Designing an antibody against an L7ae-like protein

How does an antibody grip a surface where greasy side chains lie among charges of both signs? It has to cover the nonpolar groups while giving the polar ones partners to replace the water they lose. Our target is the 50S ribosomal protein L7ae-like protein from Bacillota, and our binder is an antibody Fv. Every structure and binding outcome here is computed, with nothing measured.

Target sequence: MLSKIDPNSRFVGFKQSKRAIENGDASCAYIAEDCEPQMRQYLETLCRNHNVKIEYLPTMKQLGTECGIEVDAAVAVIRQSH

Starting antibody: VH: EVQLVQSGAEVKKPGESLKISCKGSGYSFTSYPIGWVRQMPGKGLEWMGIISPSSSRKRYSPSFQGQVTISADKSISTAYLQWSSLKASDTAMYYCARRPHDTTGLAFWGQGTLVTVSS VL: DIQMTQSPSSLSASVGDRVTITCRASQSIDEYLNWYQQKPGKAPKLLIYAASLLQSGVPSRFSGSGSGTDFTLTISSLQPEDFATYYCQQTETEPITFGQGTKVEVK

Backbone model:
């Protein structure tokens, strides 16, 4: 459950998540199924190219709530452990 | 359906106060910040500032700091833009727009409120 | 503040033309650049976000490219409804800033 992850172990939002995936800092990505179609496709391709596994949430509202923020979010990623 | 409905056009004189509104519907109002954009006649778009309705935190573009007040009343899903003393140079179209947290662009705009300030 | 400069300020084109509009940022904004279309008396309409991603419901003749400081909006075959003013907007650094606009007019 994304809501059970330490807040310091995750990046929330498109910009932070994209950077983390590209830099090898992401172990898993959570993508909201109701986000913009081309954003979803972009993130899926990005995760595939960087061997980041994907888990889906039904809505951006649920993803935001599970990240402990009061706003909707399309994506969040879990920090890679070293 | 996400909608932002703004208050109607205003004709004012210099020195008068004004408060215009932007009511959001079809979504959870507190889940998205509301930004304000000015467009002077024949000119481009200018970002004025933003409010997060959940926290009432607001940020202004430097050129608008101290010139306007941005506020919100989350109990009625409404954001506001307010002048204490209008100037003729405030004549413009004012838009509200729902800002996504993810910076995916401003997909939802109000219809605009034309404010005319003349002697 | 990040200054956004569009080129050209205006252009004349015919239906069917390929139209290219450029936007330059005063410093790198990576890919955090949006494109909007605005017709007289109406609110801006989002076309492209994140430099190259097409907003839902926008025709595929619109495309965006670029990263860093130089960005391009392309209309592959101009349609009658595409005569409008186009704006770029950066969202990398606050304050959010728009380009000055490019007016696409009938030739």
């Amino acid at each position: 459950m994304l809501s059970k992850i330490d807040p310091n172990s995750r990046f929330v939002g498109f910009k932070q998540s994209k950077r983390a995936i590209e830099n090898g800092d992401a172990s898993c990505a959570y993508i909201a199924e109701d986000c913009e179609p081309q954003m979803r496709q972009y993130l899926e391709t990005l995760c595939r190219n960087h061997n980041v596994k994907i888990e889906y949430l039904p809505t951006m509202k649920q993803l935001g709530t599970e990240c402990g923020i009061e706003v909707d979010a399309a994506v969040a990623v879990i920090r890679q452990s070293h | 359906e996400v909608q932002l409905v703004q208050s109607g056009a205003e004709v004012k004189k210099p020195g008068e106060s004004l408060k215009i509104s932007c009511k959001g519907s079809g979504y959870s109002f507190t889940s998205y910040p509301i930004g304000w954009v000015r467009q002077m006649p024949g000119k481009g778009l200018e970002w004025m500032g933003i409010i997060s309705p959940s926290s009432s935190r607001k940020r202004y573009s430097p050129s608008f700091q101290g010139q306007v007040t941005i506020s919100a009343d989350k109990s009625i899903s409404t954001a506001y833009l307010q002048w204490s003393s209008l100037k003729a140079s405030d004549t413009a179209m004012y838009y509200c727009a729902r800002r996504p947290h993810d910076t995916t662009g401003l997909a939802f705009w109000g219809q605009g409120t034309l404010v005319t300030v003349s002697s | 503040d990040i200054q956004m400069t569009q080129s050209p300020s205006s252009l004349s084109a015919s239906v069917g033309d390929r139209v290219t509009i450029t936007c330059r940022a005063s410093q790198s904004i990576d890919e955090y650049l949006n494109w909007y279309q605005q017709k007289p008396g109406k609110a801006p309409k989002l076309l492209i976000y994140a430099a190259s991603l097409l907003q839902s419901g926008v025709p595929s003749r619109f495309s965006g490219s670029g990263s860093g400081t130089d960005f391009t909006l392309t209309i592959s075959s101009l349609q009658p409804e595409d005569f409008a003013t186009y704006y770029c907007q950066q969202t990398e650094t606050e304050p959010i800033t728009f380009g000055q606009g490019t007016k696409v007019e009938v030739k």

Numbering runs sequentially along each chain, without an antibody numbering scheme. The target offers nonpolar Phe14, Met39 and Val71, basic Lys15, Lys18 and Arg19, and acidic Glu36, Glu70 and Asp72. Each trial is built on and compared with the reference, our best design so far.

Does heavy-chain Y32D with heavy-chain T104R make a weaker binder?

Prediction: Yes, much weaker. In the reference, heavy-chain Tyr32 rests against target Asp72 and hydrogen-bonds to it, while heavy-chain Thr104 touches target Met39. The variant cannot be placed reliably. An acid facing an acid and a bulky cation beside methionine are both plausible faults.

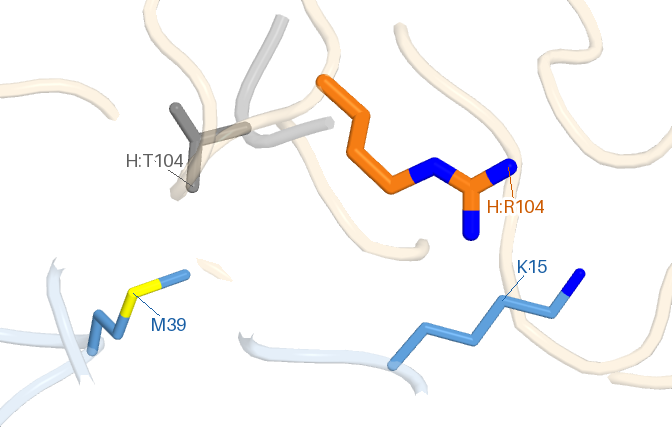
Heavy-chain T104R is overlaid on the reference near target Lys15 and Met39, with the old side chain gray, the new one orange and target residues blue. Throughout, dashed lines are the polar contacts of just the one model drawn; the text follows the consensus of the predictions, so the two can differ.

How would you characterise binding after heavy-chain S31Y and light-chain L53H?

Prediction: Greatly impaired. Heavy-chain Ser31 grazes target Lys61, Glu70, Val71 and Asp72, and light-chain Leu53 lies against target Gln38 and Tyr42. With no dependable structure for the variant, we can only suspect that tyrosine is too large or histidine too polar.

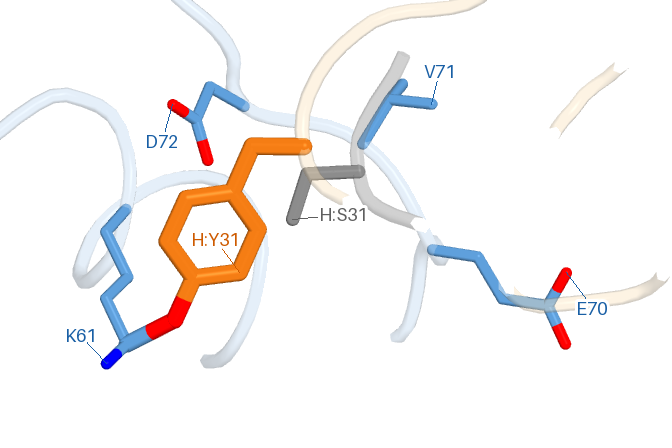
Heavy-chain S31Y is shown with target Lys61, Glu70, Val71 and Asp72.

Is binding increased, decreased or unchanged by light-chain Y49S and L53A?

Prediction: Sharply decreased. Light-chain Tyr49, a framework residue, covers target Glu36 and Met39 and hydrogen-bonds to the latter's backbone. Shrinking it along with light-chain Leu53 probably strips away much of the surface meeting this part of the target, though the new contacts are uncertain.

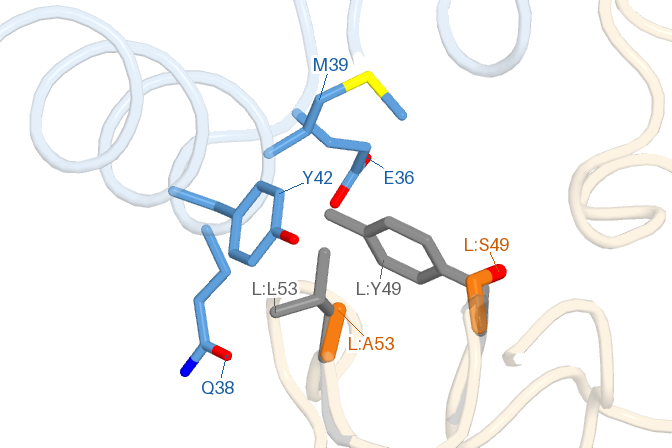
Light-chain Y49S and L53A are overlaid on the reference beside target Glu36, Gln38, Met39 and Tyr42.

What affinity change do you expect from heavy-chain S31T?

Prediction: A decrease. Threonine presses on target Val71, which serine only brushed. Despite some gains elsewhere, heavy-chain His101, Asp102 and Thr104 lose their packing against target Val71, Phe14 and Met39, respectively. The added methyl may unsettle the fit of CDR-H3.

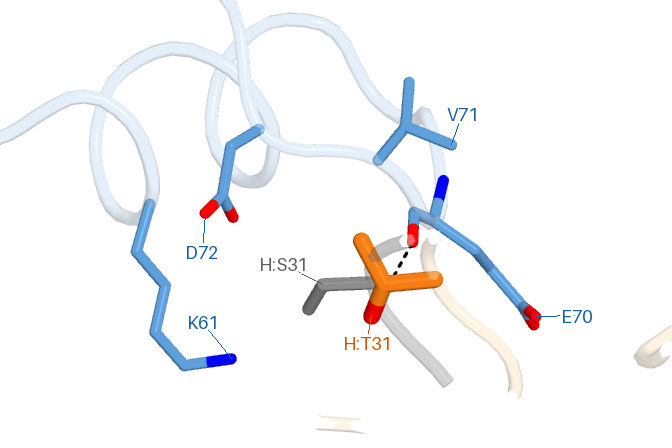
Heavy-chain S31T appears with target Lys61, Glu70, Val71 and Asp72.

Might light-chain L54Q weaken binding?

Prediction: No, it is about equivalent. Both leucine and glutamine at this CDR-L2 position hydrogen-bond to target Gln38 through their own backbone, which would explain why the swap matters little. We keep leucine.

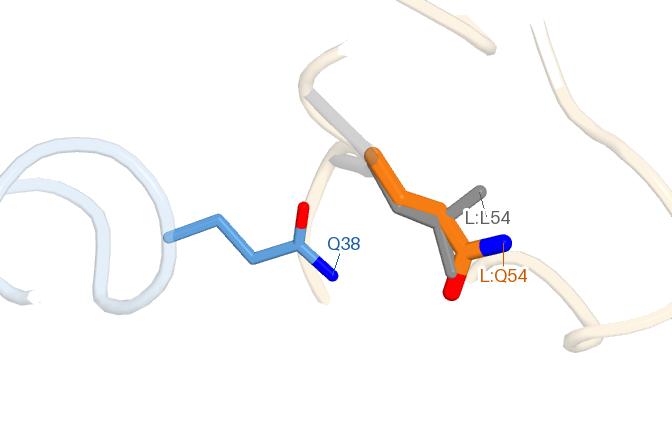
Light-chain L54Q is shown beside target Gln38.

How would you describe the outcome of heavy-chain D102Y?

Prediction: Severely impaired binding. Heavy-chain Asp102 in CDR-H3 hydrogen-bonds to the backbone of target Phe14 and Ala74 and nestles against Phe14. No trustworthy complex emerges with tyrosine. A compact carboxylate suits backbone NH groups, and a large neutral ring presumably cannot take its place.

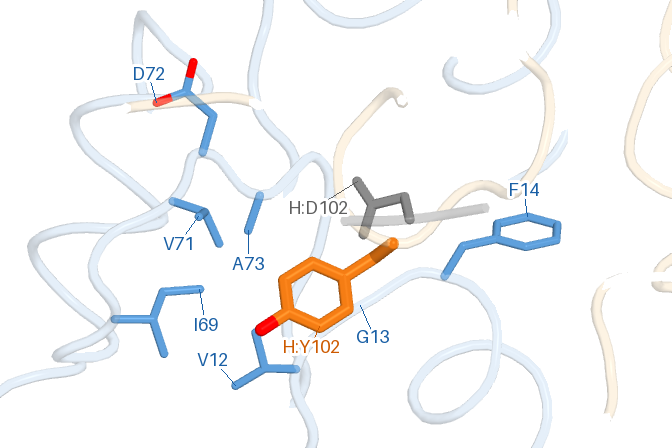
Heavy-chain D102Y is shown among target residues including Gly13, Phe14, Val71 and Ala73.

Do light-chain L53H and S56T raise binding, lower it or leave it alone?

Prediction: They lower it greatly. Light-chain Ser56 hydrogen-bonds to target Glu36 through both backbone and side chain, and the variant's placement is unresolved. Every pair that replaces light-chain Leu53 has now fared badly, suggesting that its contact with target Gln38 and Tyr42 matters, although none isolates it.

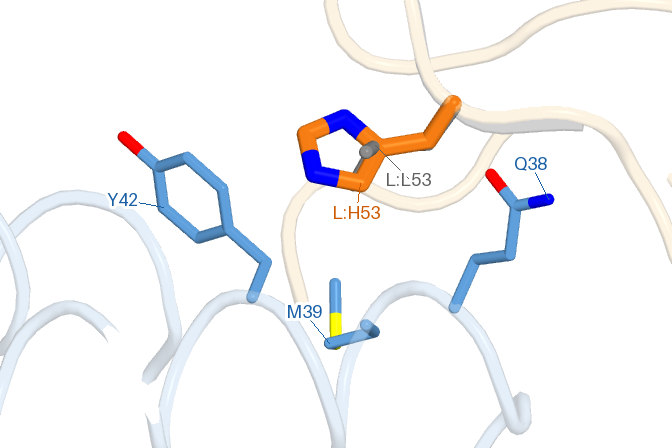
Light-chain L53H is overlaid on the reference near target Gln38, Met39 and Tyr42.

What should happen to affinity with heavy-chain Y32F and light-chain Y49W?

Prediction: A large decrease. Phenylalanine lacks the hydroxyl that bonds to target Asp72, while tryptophan replaces the tyrosine bonded to the backbone of target Met39 with a broader ring. Either could be responsible, and there is no reliable new structure to consult.

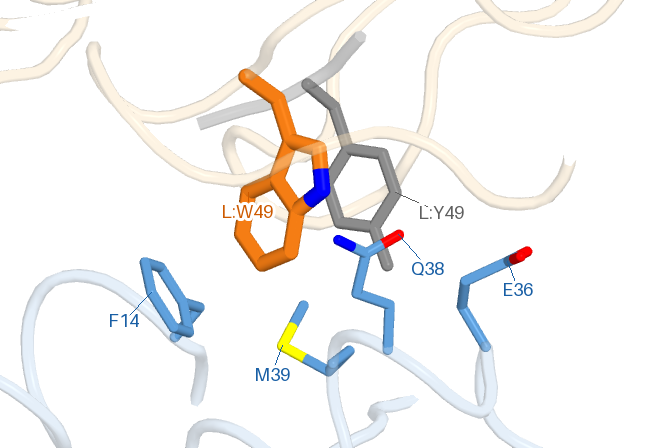
Light-chain Y49W appears with target Phe14, Glu36, Gln38 and Met39.

Would light-chain Y32F give us a weaker binder?

Prediction: No, a stronger one. This CDR-L1 ring keeps its contacts with target Phe14 and Lys15 and now reaches Lys18, against which light-chain Glu31 stops packing. Light-chain Asp30 gains a salt bridge to target Arg19, and the backbone of light-chain Thr91 hydrogen-bonds to target Lys15. Without its hydroxyl, the ring may sit more comfortably among the lysines' hydrocarbon stems. This becomes the reference.

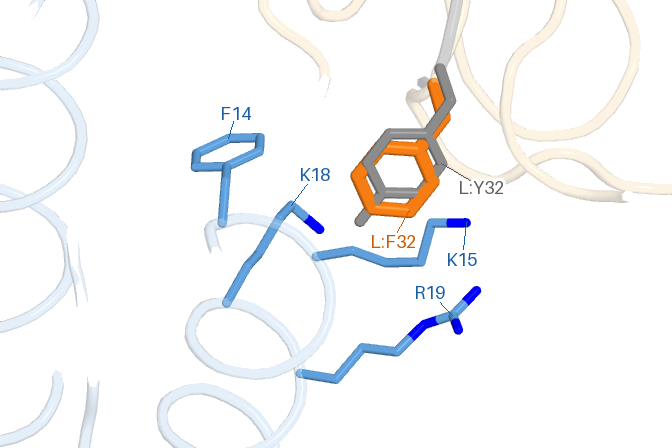
Light-chain Y32F is shown with target Phe14, Lys15, Lys18 and Arg19.

How would you characterise the effect of heavy-chain S54V with light-chain E92R?

Prediction: Greatly impaired binding. Heavy-chain Ser54 hydrogen-bonds to target Glu70, and light-chain Glu92 forms salt bridges with target Lys15 and Arg19. The new arrangement is uncertain, but losing the hydroxyl and setting a cation against cations could each be costly.

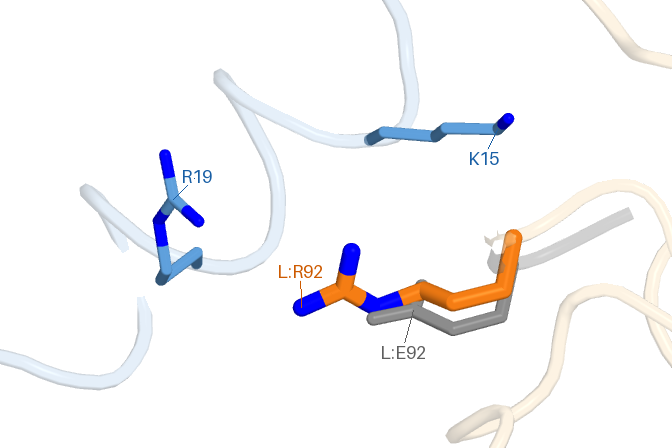
Light-chain E92R appears beside target Lys15 and Arg19.

Would you class binding with light-chain Q55F as increased, decreased or unchanged?

Prediction: Increased. This CDR-L2 glutamine scarcely reaches target Glu36, whereas phenylalanine lies against it, plausibly along its methylene groups. Heavy-chain His101 also trades contacts with target Ile69 and Val71 for Cys35 and Glu36, and heavy-chain Asp102 loses packing on target Phe14, so the effect may extend beyond the ring. We carry this mutation forward.

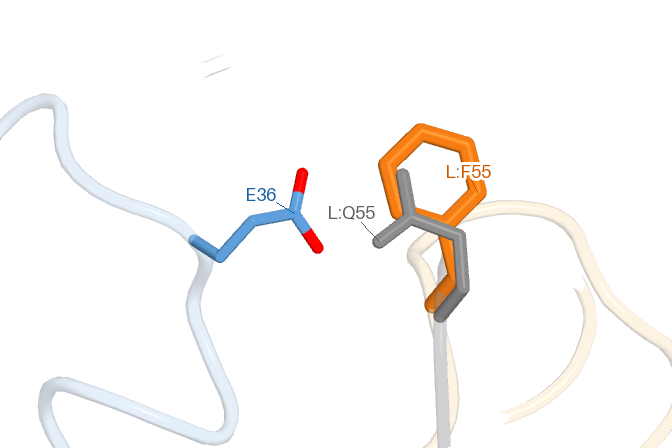
Light-chain Q55F is shown beside target Glu36.

What change in affinity follows heavy-chain S31G?

Prediction: None to speak of. Glycine replaces serine's glancing contacts with a hydrogen bond between its backbone and that of target Asp72. Taken with threonine and tyrosine, this suggests a preference for small residues here. Serine stays.

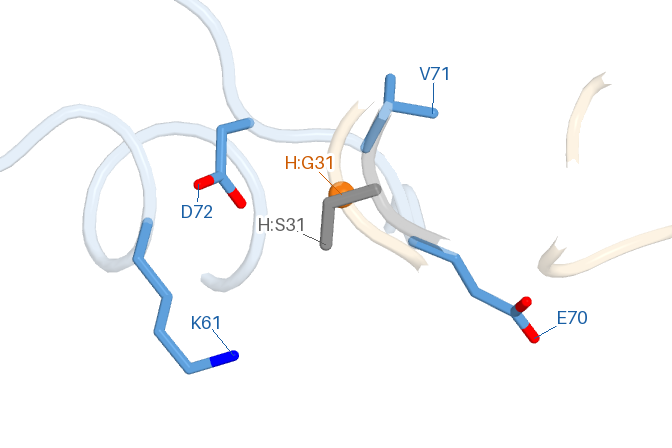
Heavy-chain S31G appears with target Lys61, Glu70, Val71 and Asp72.

Does light-chain I96L weaken the binder?

Prediction: Yes, it is weaker. Neither isomer at this CDR-L3 position touches the target consistently. Light-chain Glu31 loses packing against target Lys18 while light-chain Thr91 gains a backbone hydrogen bond to target Lys15, so the contacts offer no clear explanation.

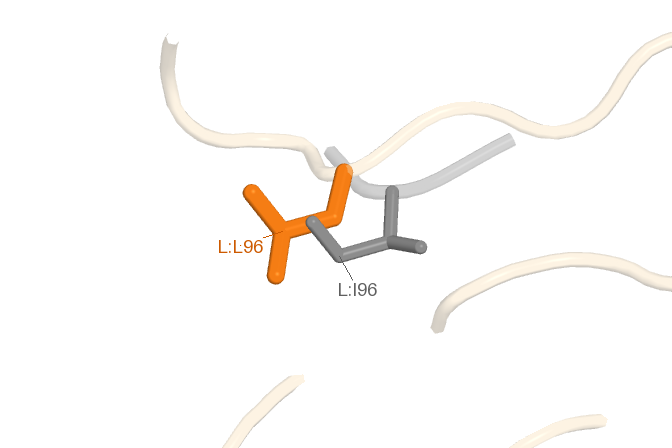
Light-chain I96L is shown with no target residue near enough to draw.

How does binding fare with heavy-chain P100A and T103I?

Prediction: It is severely impaired. Alanine loses proline's faint touch on target Met60. Isoleucine keeps threonine's contact with target Phe14 but exchanges Met39 for Lys15, and heavy-chain His101 comes away from target Ala74. CDR-H3 may be losing a useful shape, though we cannot assign that to either mutation.

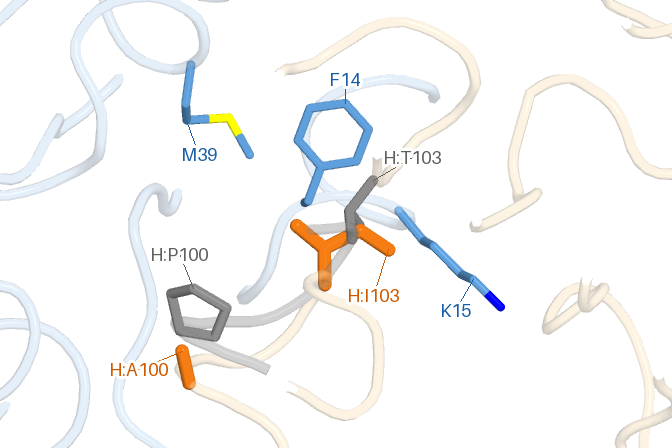
Heavy-chain P100A and T103I appear with target Phe14, Lys15 and Met39.

Does binding rise, fall or hold steady with heavy-chain P33F and light-chain E31I?

Prediction: It rises. Heavy-chain Phe33 reaches target Val71, where proline made no lasting contact. Light-chain Ile31 gives up glutamate's salt bridge to target Lys18 but still leans on that residue, adding target Phe14 and Tyr42. Heavy-chain Ser31 gains hydrogen bonds to target Lys61 and Asp72, while heavy-chain His101 leaves target Cys35 and Glu36. Covering more nonpolar surface probably helps, but the credit belongs to the pair, and both join the reference.

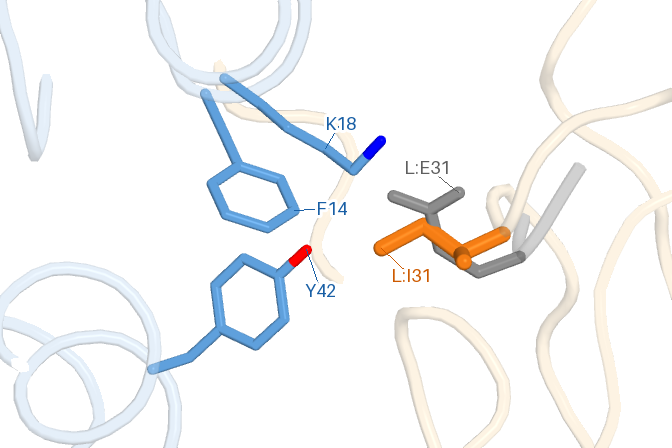
Light-chain E31I is shown with target Phe14, Lys18 and Tyr42.

What is the expected affinity change for light-chain F32T?

Prediction: A decrease. Threonine retains the contact with target Lys15 but loses Phe14. Heavy-chain Ser31 also drops a hydrogen bond to target Asp72, and heavy-chain Ser54 its packing on target Glu70. Since tyrosine and phenylalanine both reach target Phe14, threonine seems too short.

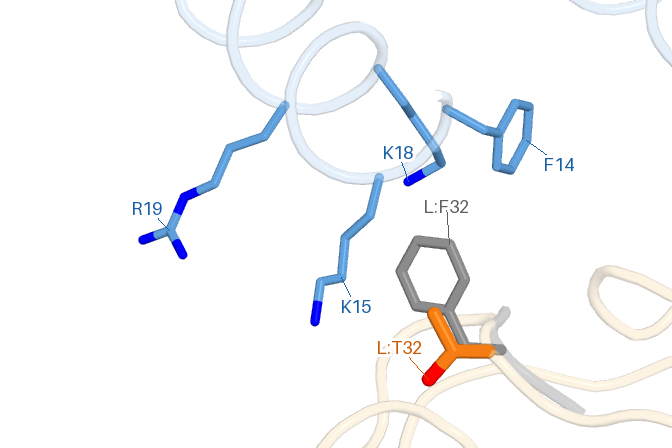
Light-chain F32T appears with target Phe14, Lys15, Lys18 and Arg19.

The best design overall combines heavy-chain P33F with light-chain E31I, Y32F and Q55F. It is predicted to bind far better than the start, and its interface is modelled with confidence.

Final antibody: VH: EVQLVQSGAEVKKPGESLKISCKGSGYSFTSYFIGWVRQMPGKGLEWMGIISPSSSRKRYSPSFQGQVTISADKSISTAYLQWSSLKASDTAMYYCARRPHDTTGLAFWGQGTLVTVSS VL: DIQMTQSPSSLSASVGDRVTITCRASQSIDIFLNWYQQKPGKAPKLLIYAASLLFSGVPSRFSGSGSGTDFTLTISSLQPEDFATYYCQQTETEPITFGQGTKVEVK

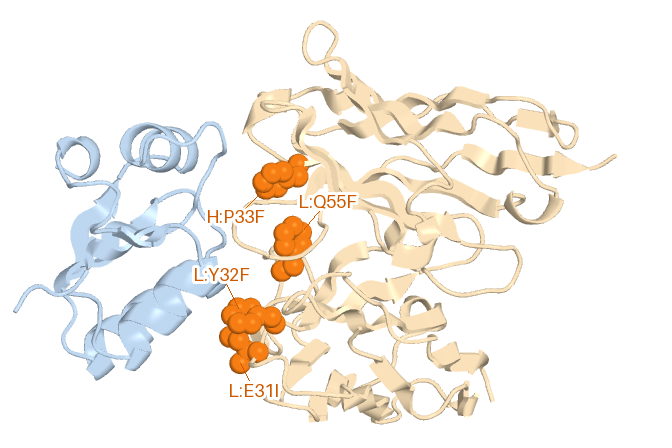
The whole final complex shows the target in pale blue, the binder in pale orange and the mutated side chains as orange spheres.

So what does this target want? On the heavy chain, the predictions favor Asp102 against the backbone of target Phe14 and Ala74, and a small residue at position 31. On the light chain, they favor phenylalanine at position 32, over target Phe14 and Lys15, and at 55, against target Glu36, with isoleucine retained at 96.

Paired mutations give more tentative support to nonpolar side chains at heavy-chain 33 and light-chain 31 and 53, to hydrogen bonds from heavy-chain Tyr32 and Ser54 and light-chain Tyr49, and to an acid at light-chain 92 facing target Lys15 and Arg19. The predictions argue against adding bulk at heavy-chain 31 or 102, shrinking the light-chain rings, replacing heavy-chain Pro100 and Thr103 together, or turning a polar partner into a like charge.